The target is an AsnC family transcriptional regulator from Acinetobacter, or possibly one domain of it, and the binder is a nanobody.

Target sequence: MNDTDDQILGLLRKNARISITDLAAKIKVSRATIQKRIEYMERHGIIHGYTIRVKPNVDKNIIRAWMYIQVEGNKTNTVTQQLCLEPAILKLHTTNGKWDLLVELESDSLENFDRILDRVRTITGISNTETSILLSTYKA

Starting nanobody: EVQLVESGGGVVQPGGSLRLSCVASRIDFGIYYTAWYRQTPGNQRDWLATIVLDIGMAYADSVKGRFTVSRDNAKNTVYLQMNSLRPEDTALYYCRDQTHGYWGQGTLVTVSS

In silico complex, binder last:
Amino acid sequence: MNDTDDQILGLLRKNARISITDLAAKIKVSRATIQKRIEYMERHGIIHGYTIRVKPNVDKNIIRAWMYIQVEGNKTNTVTQQLCLEPAILKLHTTNGKWDLLVELESDSLENFDRILDRVRTITGISNTETSILLSTYKA
Amino acid sequence: EVQLVESGGGVVQPGGSLRLSCVASRIDFGIYYTAWYRQTPGNQRDWLATIVLDIGMAYADSVKGRFTVSRDNAKNTVYLQMNSLRPEDTALYYCRDQTHGYWGQGTLVTVSS
């Protein structure tokens, strides 16, 4: 990673659709250099991918929720491995305090969401859960 | 700790109706996200219906049009209205707090000719 790479990442974070020409002009290096460094960062996993941000609830009846999880004793590694297998879990974090884990859940229906909760709650090692369904998003 | 108490079970003839109640012991936990299940001997608990405050309701295909879930916030109670009952509806009926995953003790419904 060099200073040029950091400058490229900074500009891509603001606008991933910025052109190679504009990157080159802003950073004051050749277009060939920009292309080479982006390809290097993609190939070496420095850039994992690109995504979009959309208005919350712009389409579909998507159920979004956070679930706090308390884990028994020394079972955090086992529970975490099982949670990573669940496709409806978008993000999984360890937390400090009363709860051990926090997961972000998504589902296309209440029926499917209830099934997801049932699967999670049957994982050996989970002692307590608290699920909060996200109703409105005021800032994204 | 939340405790859920189901009531309203009993014996009814086919085609009859019953209304089940689920009362939560703590107002601050409430009945904001509640589901109904039923269980026959030797089988897993089957999901029937769910109600979530400010979102809505969902029903299993087996009970759509016959069962209705509703909530009375003042009484901290969720109801399951069961109409057009059939012998195959005979089961132990549970409510579940889906926020925390807590089960009630169950109320027995028997539909017999």

The site centers on a helical stretch of the target where hydrophobic L110, F113 and L117 lie among charged E111, D114, D118 and R121. It also takes in strand residues I63, T129, E130, T131 and I133, and loop residues K60, N61, I62 and L135. Numbering runs sequentially along each chain, without an antibody scheme. All structures and outcomes here are computed rather than measured, with each mutant judged by how a structure prediction model rates its interface.

What does Y33N+L53F+G56T+T99S do to the starting nanobody? Its Y33, in CDR1, lies against the target's F113, L117 and I133 and hydrogen-bonds to D114. In CDR2, L53 and G56 graze the target's L135 and L110, while T99 in CDR3 makes backbone hydrogen bonds with the target's R121 and T131.

The mutant is far less likely to bind, by the model, and has no reliable pose. Asparagine probably cannot cover the hydrophobic patch as a ring does, though any of the substitutions could contribute.

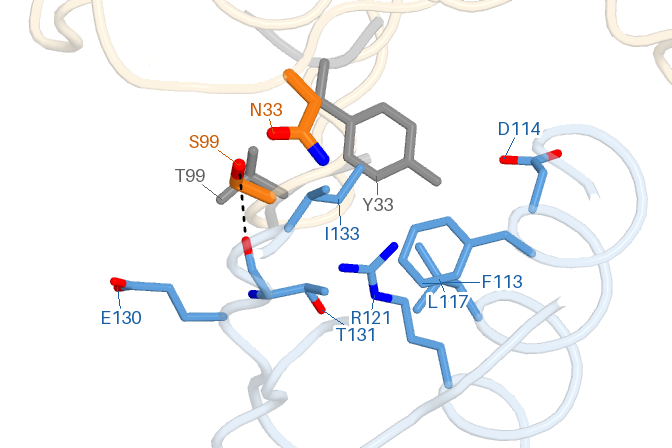
T99S and Y33N near the target's F113, D114, L117, R121 and T131, with old side chains gray, new ones orange and target residues blue. Here and below, any dashes link polar atoms that lie close in one sampled model; the text follows the consensus of the predictions, so the two can differ.

How does M57E+G101D compare with the start? The binder's M57 in CDR2 only brushes the target's L110, and G101 in CDR3 is just as lightly engaged with the target's R121.

Predicted binding is essentially unchanged. E57 stays at the margin, D101 packs against R121, and the binder's Q98 gains contact with the target's L117 and a hydrogen bond to R121. However, the binder's T99 and H100 lose backbone hydrogen bonds to R121 and T129, so gains and losses may cancel.

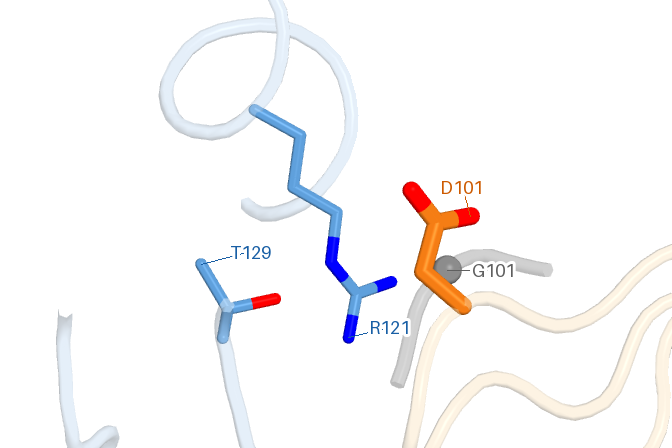
G101D with the target's R121 and T129.

What comes of D54T+I55V+G56I+Q98L? In CDR2, D54 rests on the target's L135, I55 on I133 and L135, and G56 skims L110. Q98 in CDR3 hydrogen-bonds to the target's D114 and has a backbone bond with R121.

This combination is computed to be strongly unfavorable, and the model cannot place it with confidence. Leucine has no side-chain donor for D114, which may matter, but the CDR2 substitutions cloud the cause.

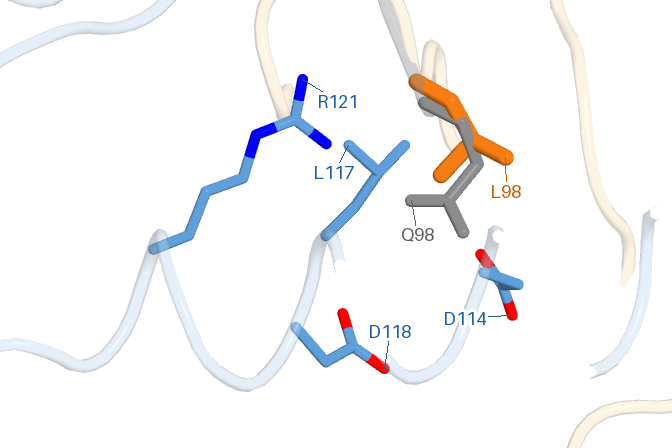
Q98L with the target's D114, L117, D118 and R121.

How does CDR3 respond to H100E+G101Y? H100 lies against the target's E130 and has a backbone hydrogen bond with T129, while G101 is barely in reach of R121.

A weaker binder is expected, with no dependable pose. A glutamate beside the target's E130 could be repelled, and tyrosine adds bulk where there was no side chain.

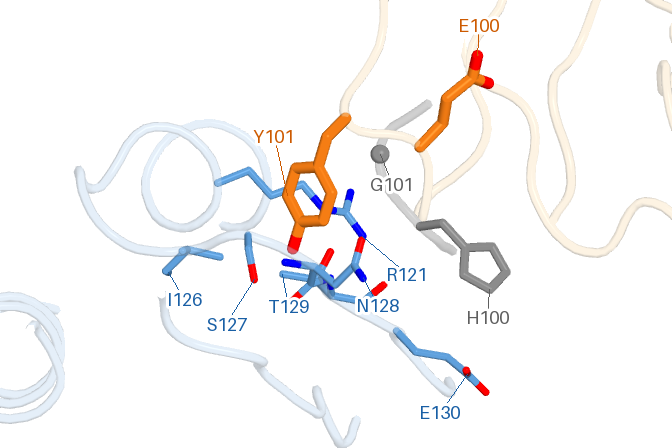
H100E and G101Y, laid onto the earlier pose, near the target's R121, T129 and E130.

What is the effect of Y33V+T50F? The binder's Y33 covers the target's F113, L117 and I133, and both it and T50 in CDR2 hydrogen-bond to the target's D114.

By the model, binding becomes much less likely, and the pose is uncertain. Valine may be too short to span the patch, and phenylalanine may crowd D114. Neither side chain can hydrogen-bond to that aspartate.

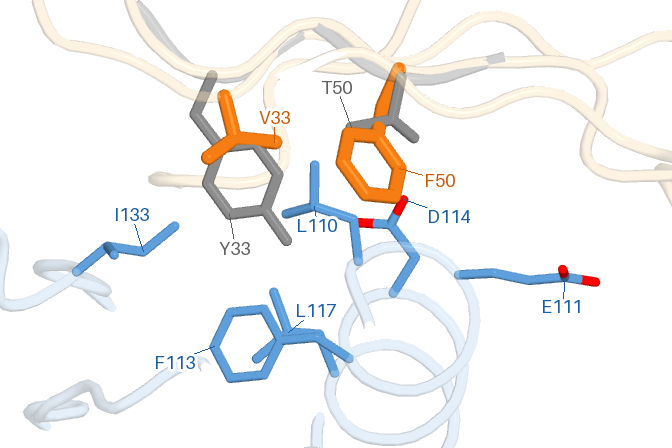
Y33V and T50F on the earlier pose, with the target's L110, F113, D114, L117 and I133.

Where does L53E+M57E+Q98M+H100Y lead? L53 and M57 sit at the fringe, by the target's L135 and L110. Q98 bonds to the target's D114 and R121, and H100 meets T129 and E130.

The mutant is expected to be a much weaker binder, and no convincing complex emerges. M57E has already appeared without net harm, so suspicion falls on the others, including a methionine that lacks a donor for D114.

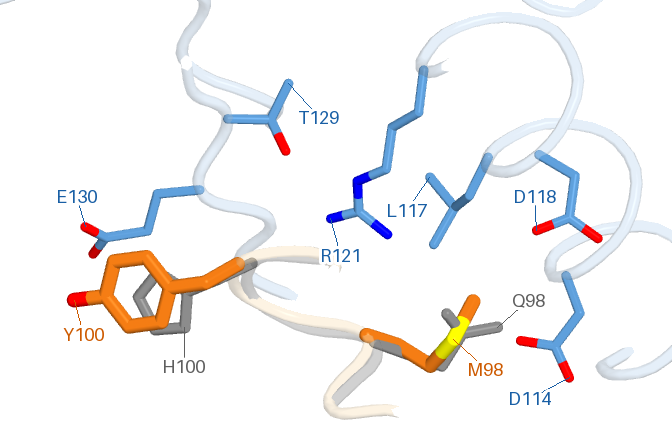
H100Y and Q98M on the earlier pose, with the target's D114, R121, T129 and E130.

What happens with L53T+R96D+T99N+Y102I? R96 in CDR3 forms a salt bridge with the target's D118, though it also lies near the like-charged R121. T99 has its backbone bonds to the target's R121 and T131, while L53 and Y102 only graze L135 and N128.

The set is computed to be very unfavorable and leaves the pose unresolved. Turning R96 into an acid that would face D118 is the most evident liability, although it is not tested alone.

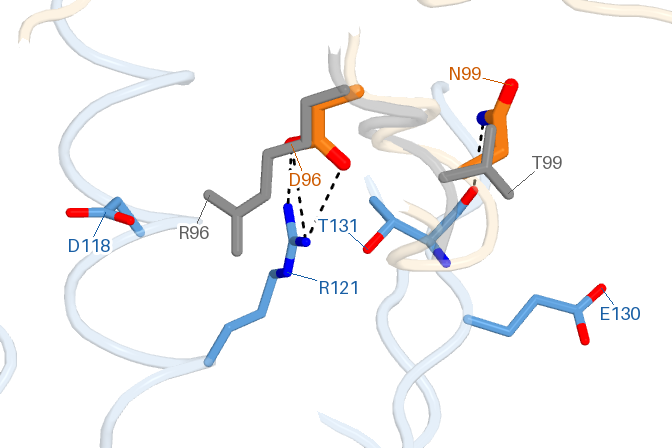
T99N and R96D with the target's D118, R121, E130 and T131.

How does M57E+A58S+T99I+H100F fare? In CDR2, M57 brushes the target's L110 and A58 packs against it. T99 and H100 run along the target's strand from T129 to T131, and T99 also bonds to R121.

The model finds this mutant far less likely to bind and offers no trustworthy pose. Serine puts a polar group against L110, and isoleucine might disturb the backbone pairing, but these effects cannot be separated.

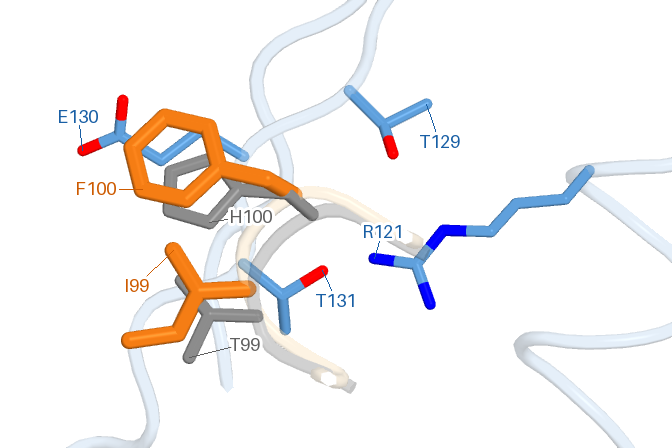
H100F and T99I on the earlier pose, with the target's R121, T129, E130 and T131.

What about Y33K+Q98N? Both original residues hydrogen-bond to the target's D114. Y33 also covers F113, L117 and I133, and Q98 has a backbone bond with R121.

Much weaker binding is expected, and the model settles on no clear arrangement. Lysine could suit an aspartate but is probably a poor stand-in for a ring on hydrophobic residues, and asparagine has less reach than glutamine.

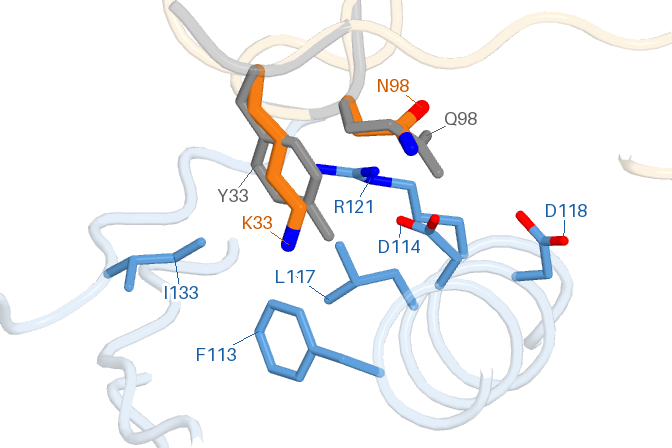
Y33K and Q98N on the earlier pose, with the target's F113, D114, L117 and I133.

What does Q98R do by itself? The best design so far is still the starting one, where Q98 hydrogen-bonds to the target's D114 and has a backbone bond with R121.

This single substitution is computed to be highly unfavorable, with no credible pose. Arginine looks well suited to the target's D114 and D118, but in this setting it may concentrate too much positive charge near the binder's R96 and the target's R121.

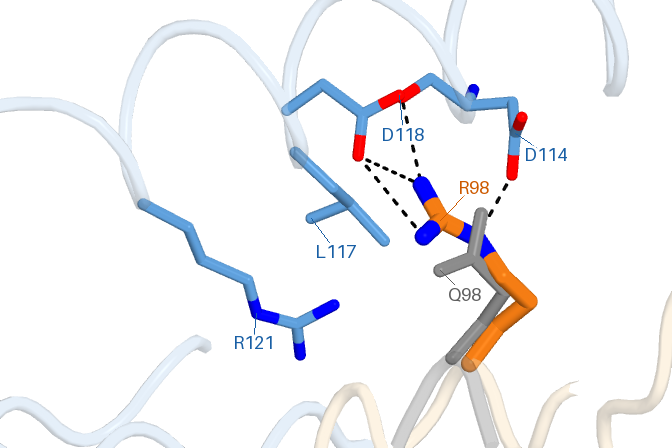
Q98R with the target's D114, L117, D118 and R121.

How does A35Q+Y59H turn out? A35 in CDR1 makes only faint contact with the target's D114, as does Y59 in CDR2 with E111.

The mutant is much less likely to bind, by the model, and cannot be placed reliably. Such light contacts do not explain the drop. Glutamine may simply need more room than alanine leaves.

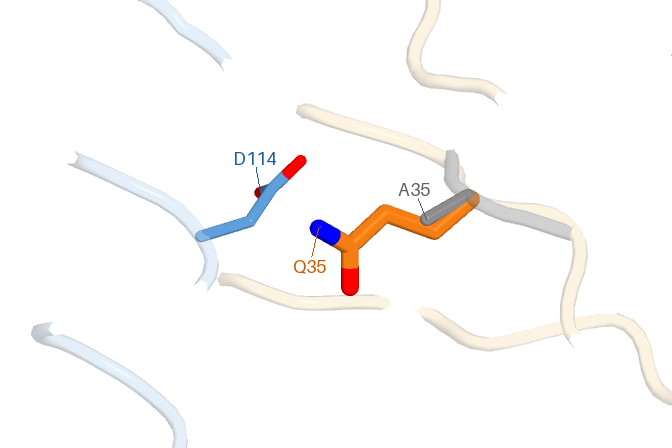
A35Q on the earlier pose, beside the target's D114.

What follows from T50V+I55R+H100F+G101D? T50 packs on and hydrogen-bonds to the target's D114, and I55 rests on I133 and L135. H100 meets the target's T129 and E130, and G101 skims R121.

This mutant is expected to be a stronger binder and becomes the best design so far. V50 packs against the target's L110, while R55 touches L135 and hydrogen-bonds to the backbone of K60. F100 lies on E130 and D101 on R121, and Q98 again gains its contacts with L117 and R121.

The hydrogen bonds also rearrange. The binder's Y33 and framework W47 give up theirs to the target's D114, and framework Y37 switches from D118 to D114. Better hydrophobic packing may outweigh the lost bonds, but no single substitution can take the credit.

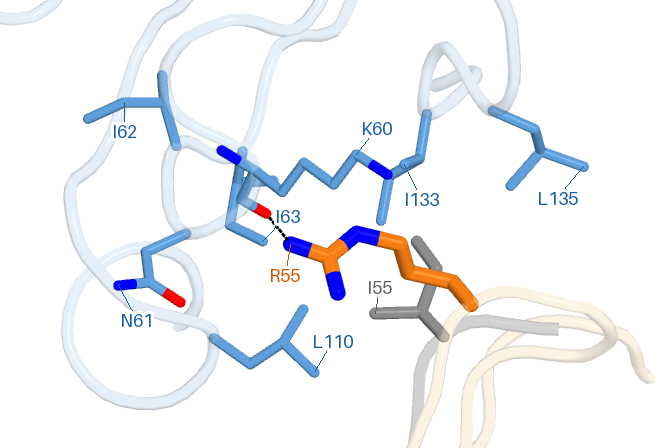
I55R with the target's K60, N61, I62, I133 and L135.

What does D54G do to this design? The binder's D54, in CDR2, now only grazes the target's L135.

The substitution is computed to be favorable and is carried forward. G54 remains barely in contact, and the neighboring R55 actually loses its hold on the target's K60 and L135. The contacts do not account for the gain. Perhaps glycine relaxes the loop, or removes a charge that is unwelcome near leucine.

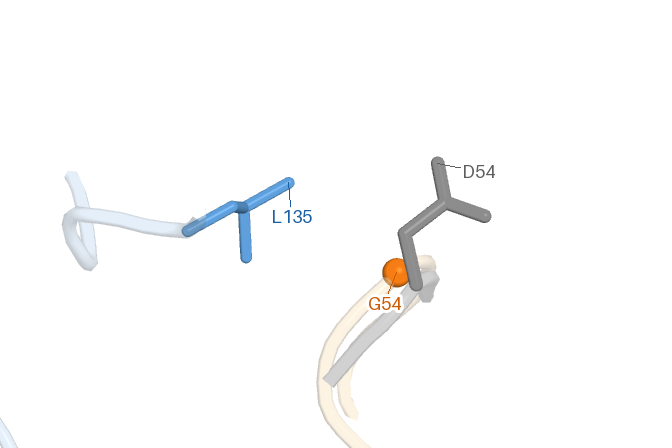
D54G beside the target's L135.

How does M57E+Q98R behave in this background? M57 still brushes the target's L110. Q98 hydrogen-bonds to the target's D114 and R121, keeps its backbone bond with R121, and packs on L117.

The mutant is more likely to bind, by the model, and both substitutions are kept. E57 stays peripheral, whereas R98 forms salt bridges with the target's D114 and D118 and retains the L117 packing and the backbone bond. The binder's D101 now forms a salt bridge with the target's R121, and R96 is no longer close to that arginine. Some like charges remain near each other: R98 with R121, and D101 with D118.

Q98R alone was strongly unfavorable in the starting design, so context evidently matters. D101 may offset the extra positive charge, though E57 and the other accumulated substitutions could also be responsible.

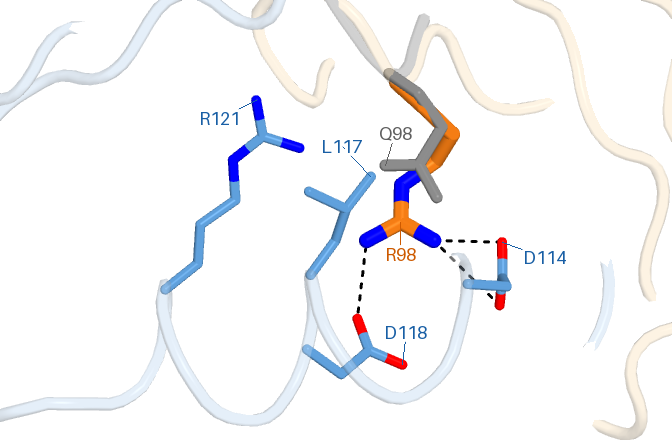
Q98R with the target's D114, L117, D118 and R121.

What is the result of G54S+Y59R+R98E+F100Y? G54 and Y59 lightly touch the target's L135 and E111, and F100 lies on E130. R98 bridges the target's D114 and D118 and also contacts L117 and R121.

Compared with the best design so far, a far weaker binder is expected, and its pose is in doubt. The likeliest cause is the charge reversal at position 98, which would set an acid against the aspartates, although the other substitutions may add to it.

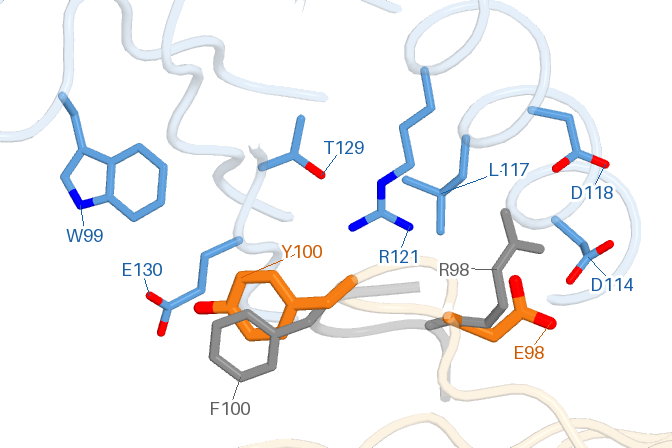
R98E and F100Y on the earlier pose, with the target's D114, D118, R121 and E130.

What does V52L+F100Q change? V52 in CDR2 packs against both L110 and I133 of the target, and F100 against E130.

The pair is computed to be unfavorable. L52 keeps I133 but loses L110, and Q100 still touches E130. The binder's R55 picks up the target's I63 and a hydrogen bond to the backbone of I62, evidently without making up the difference. Valine's compact shape may fit better, or glutamine may offer less packing surface than the ring.

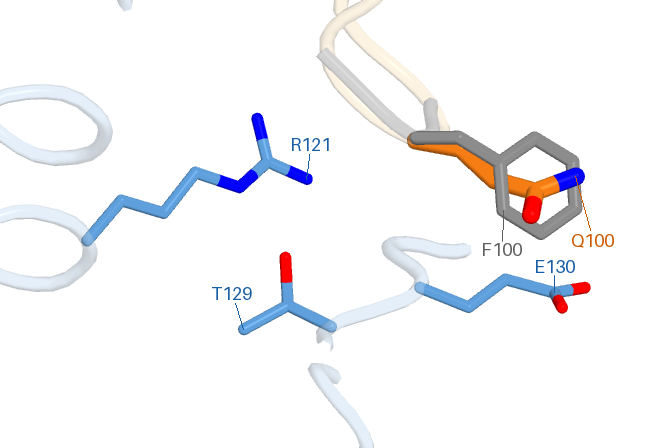
F100Q with the target's R121, T129 and E130.

What does L53R do? The binder's L53 lies at the rim of the interface, just within reach of the target's L135.

The mutant is about equally likely to bind, by the model, and is not adopted. R53 is just as marginal, which suggests that this side chain is largely exposed and contributes little.

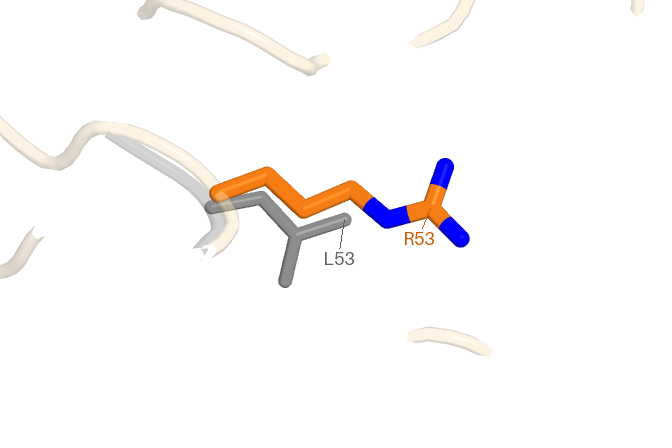
L53R, with no target residue close enough to be drawn.

The best design overall carries T50V+D54G+I55R+M57E+Q98R+H100F+G101D. Its interface is predicted with confidence, and it is expected to be a much stronger binder than the start.

Final sequence: EVQLVESGGGVVQPGGSLRLSCVASRIDFGIYYTAWYRQTPGNQRDWLAVIVLGRGEAYADSVKGRFTVSRDNAKNTVYLQMNSLRPEDTALYYCRDRTFDYWGQGTLVTVSS

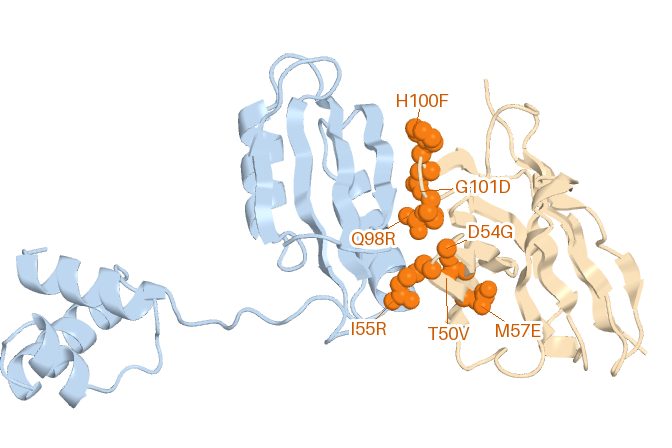
The whole final complex, with the target pale blue, the binder pale orange and the side chains that differ from the start as orange spheres.

For this target, the predictions favor hydrophobic cover next to carefully matched charges. The binder's aromatic Y33 lies over the target's F113, L117 and I133, while small nonpolar V50, V52 and A58 gather around L110. In the framework, Y37 hydrogen-bonds to the target's D114, and W47 packs on E111 and D114.

In CDR3, the model favors arginine at 96 for the target's D118 and at 98 for D114 and D118, the latter seen to help only in a design that also has D101 facing R121. T99 supplies backbone bonds to the target's R121 and T131, and F100 lays a ring on E130. At the rim, glycine is preferred to aspartate at binder position 54, while 53 and 57 appear to tolerate charge.

The predictions argue against replacing Y33 with a small or charged residue, putting acids at 96, 98 or 100, adding bulk at 35, 50 or 52, and altering T99. These cautions come from mutants with several substitutions, so each is an inference rather than an isolated effect.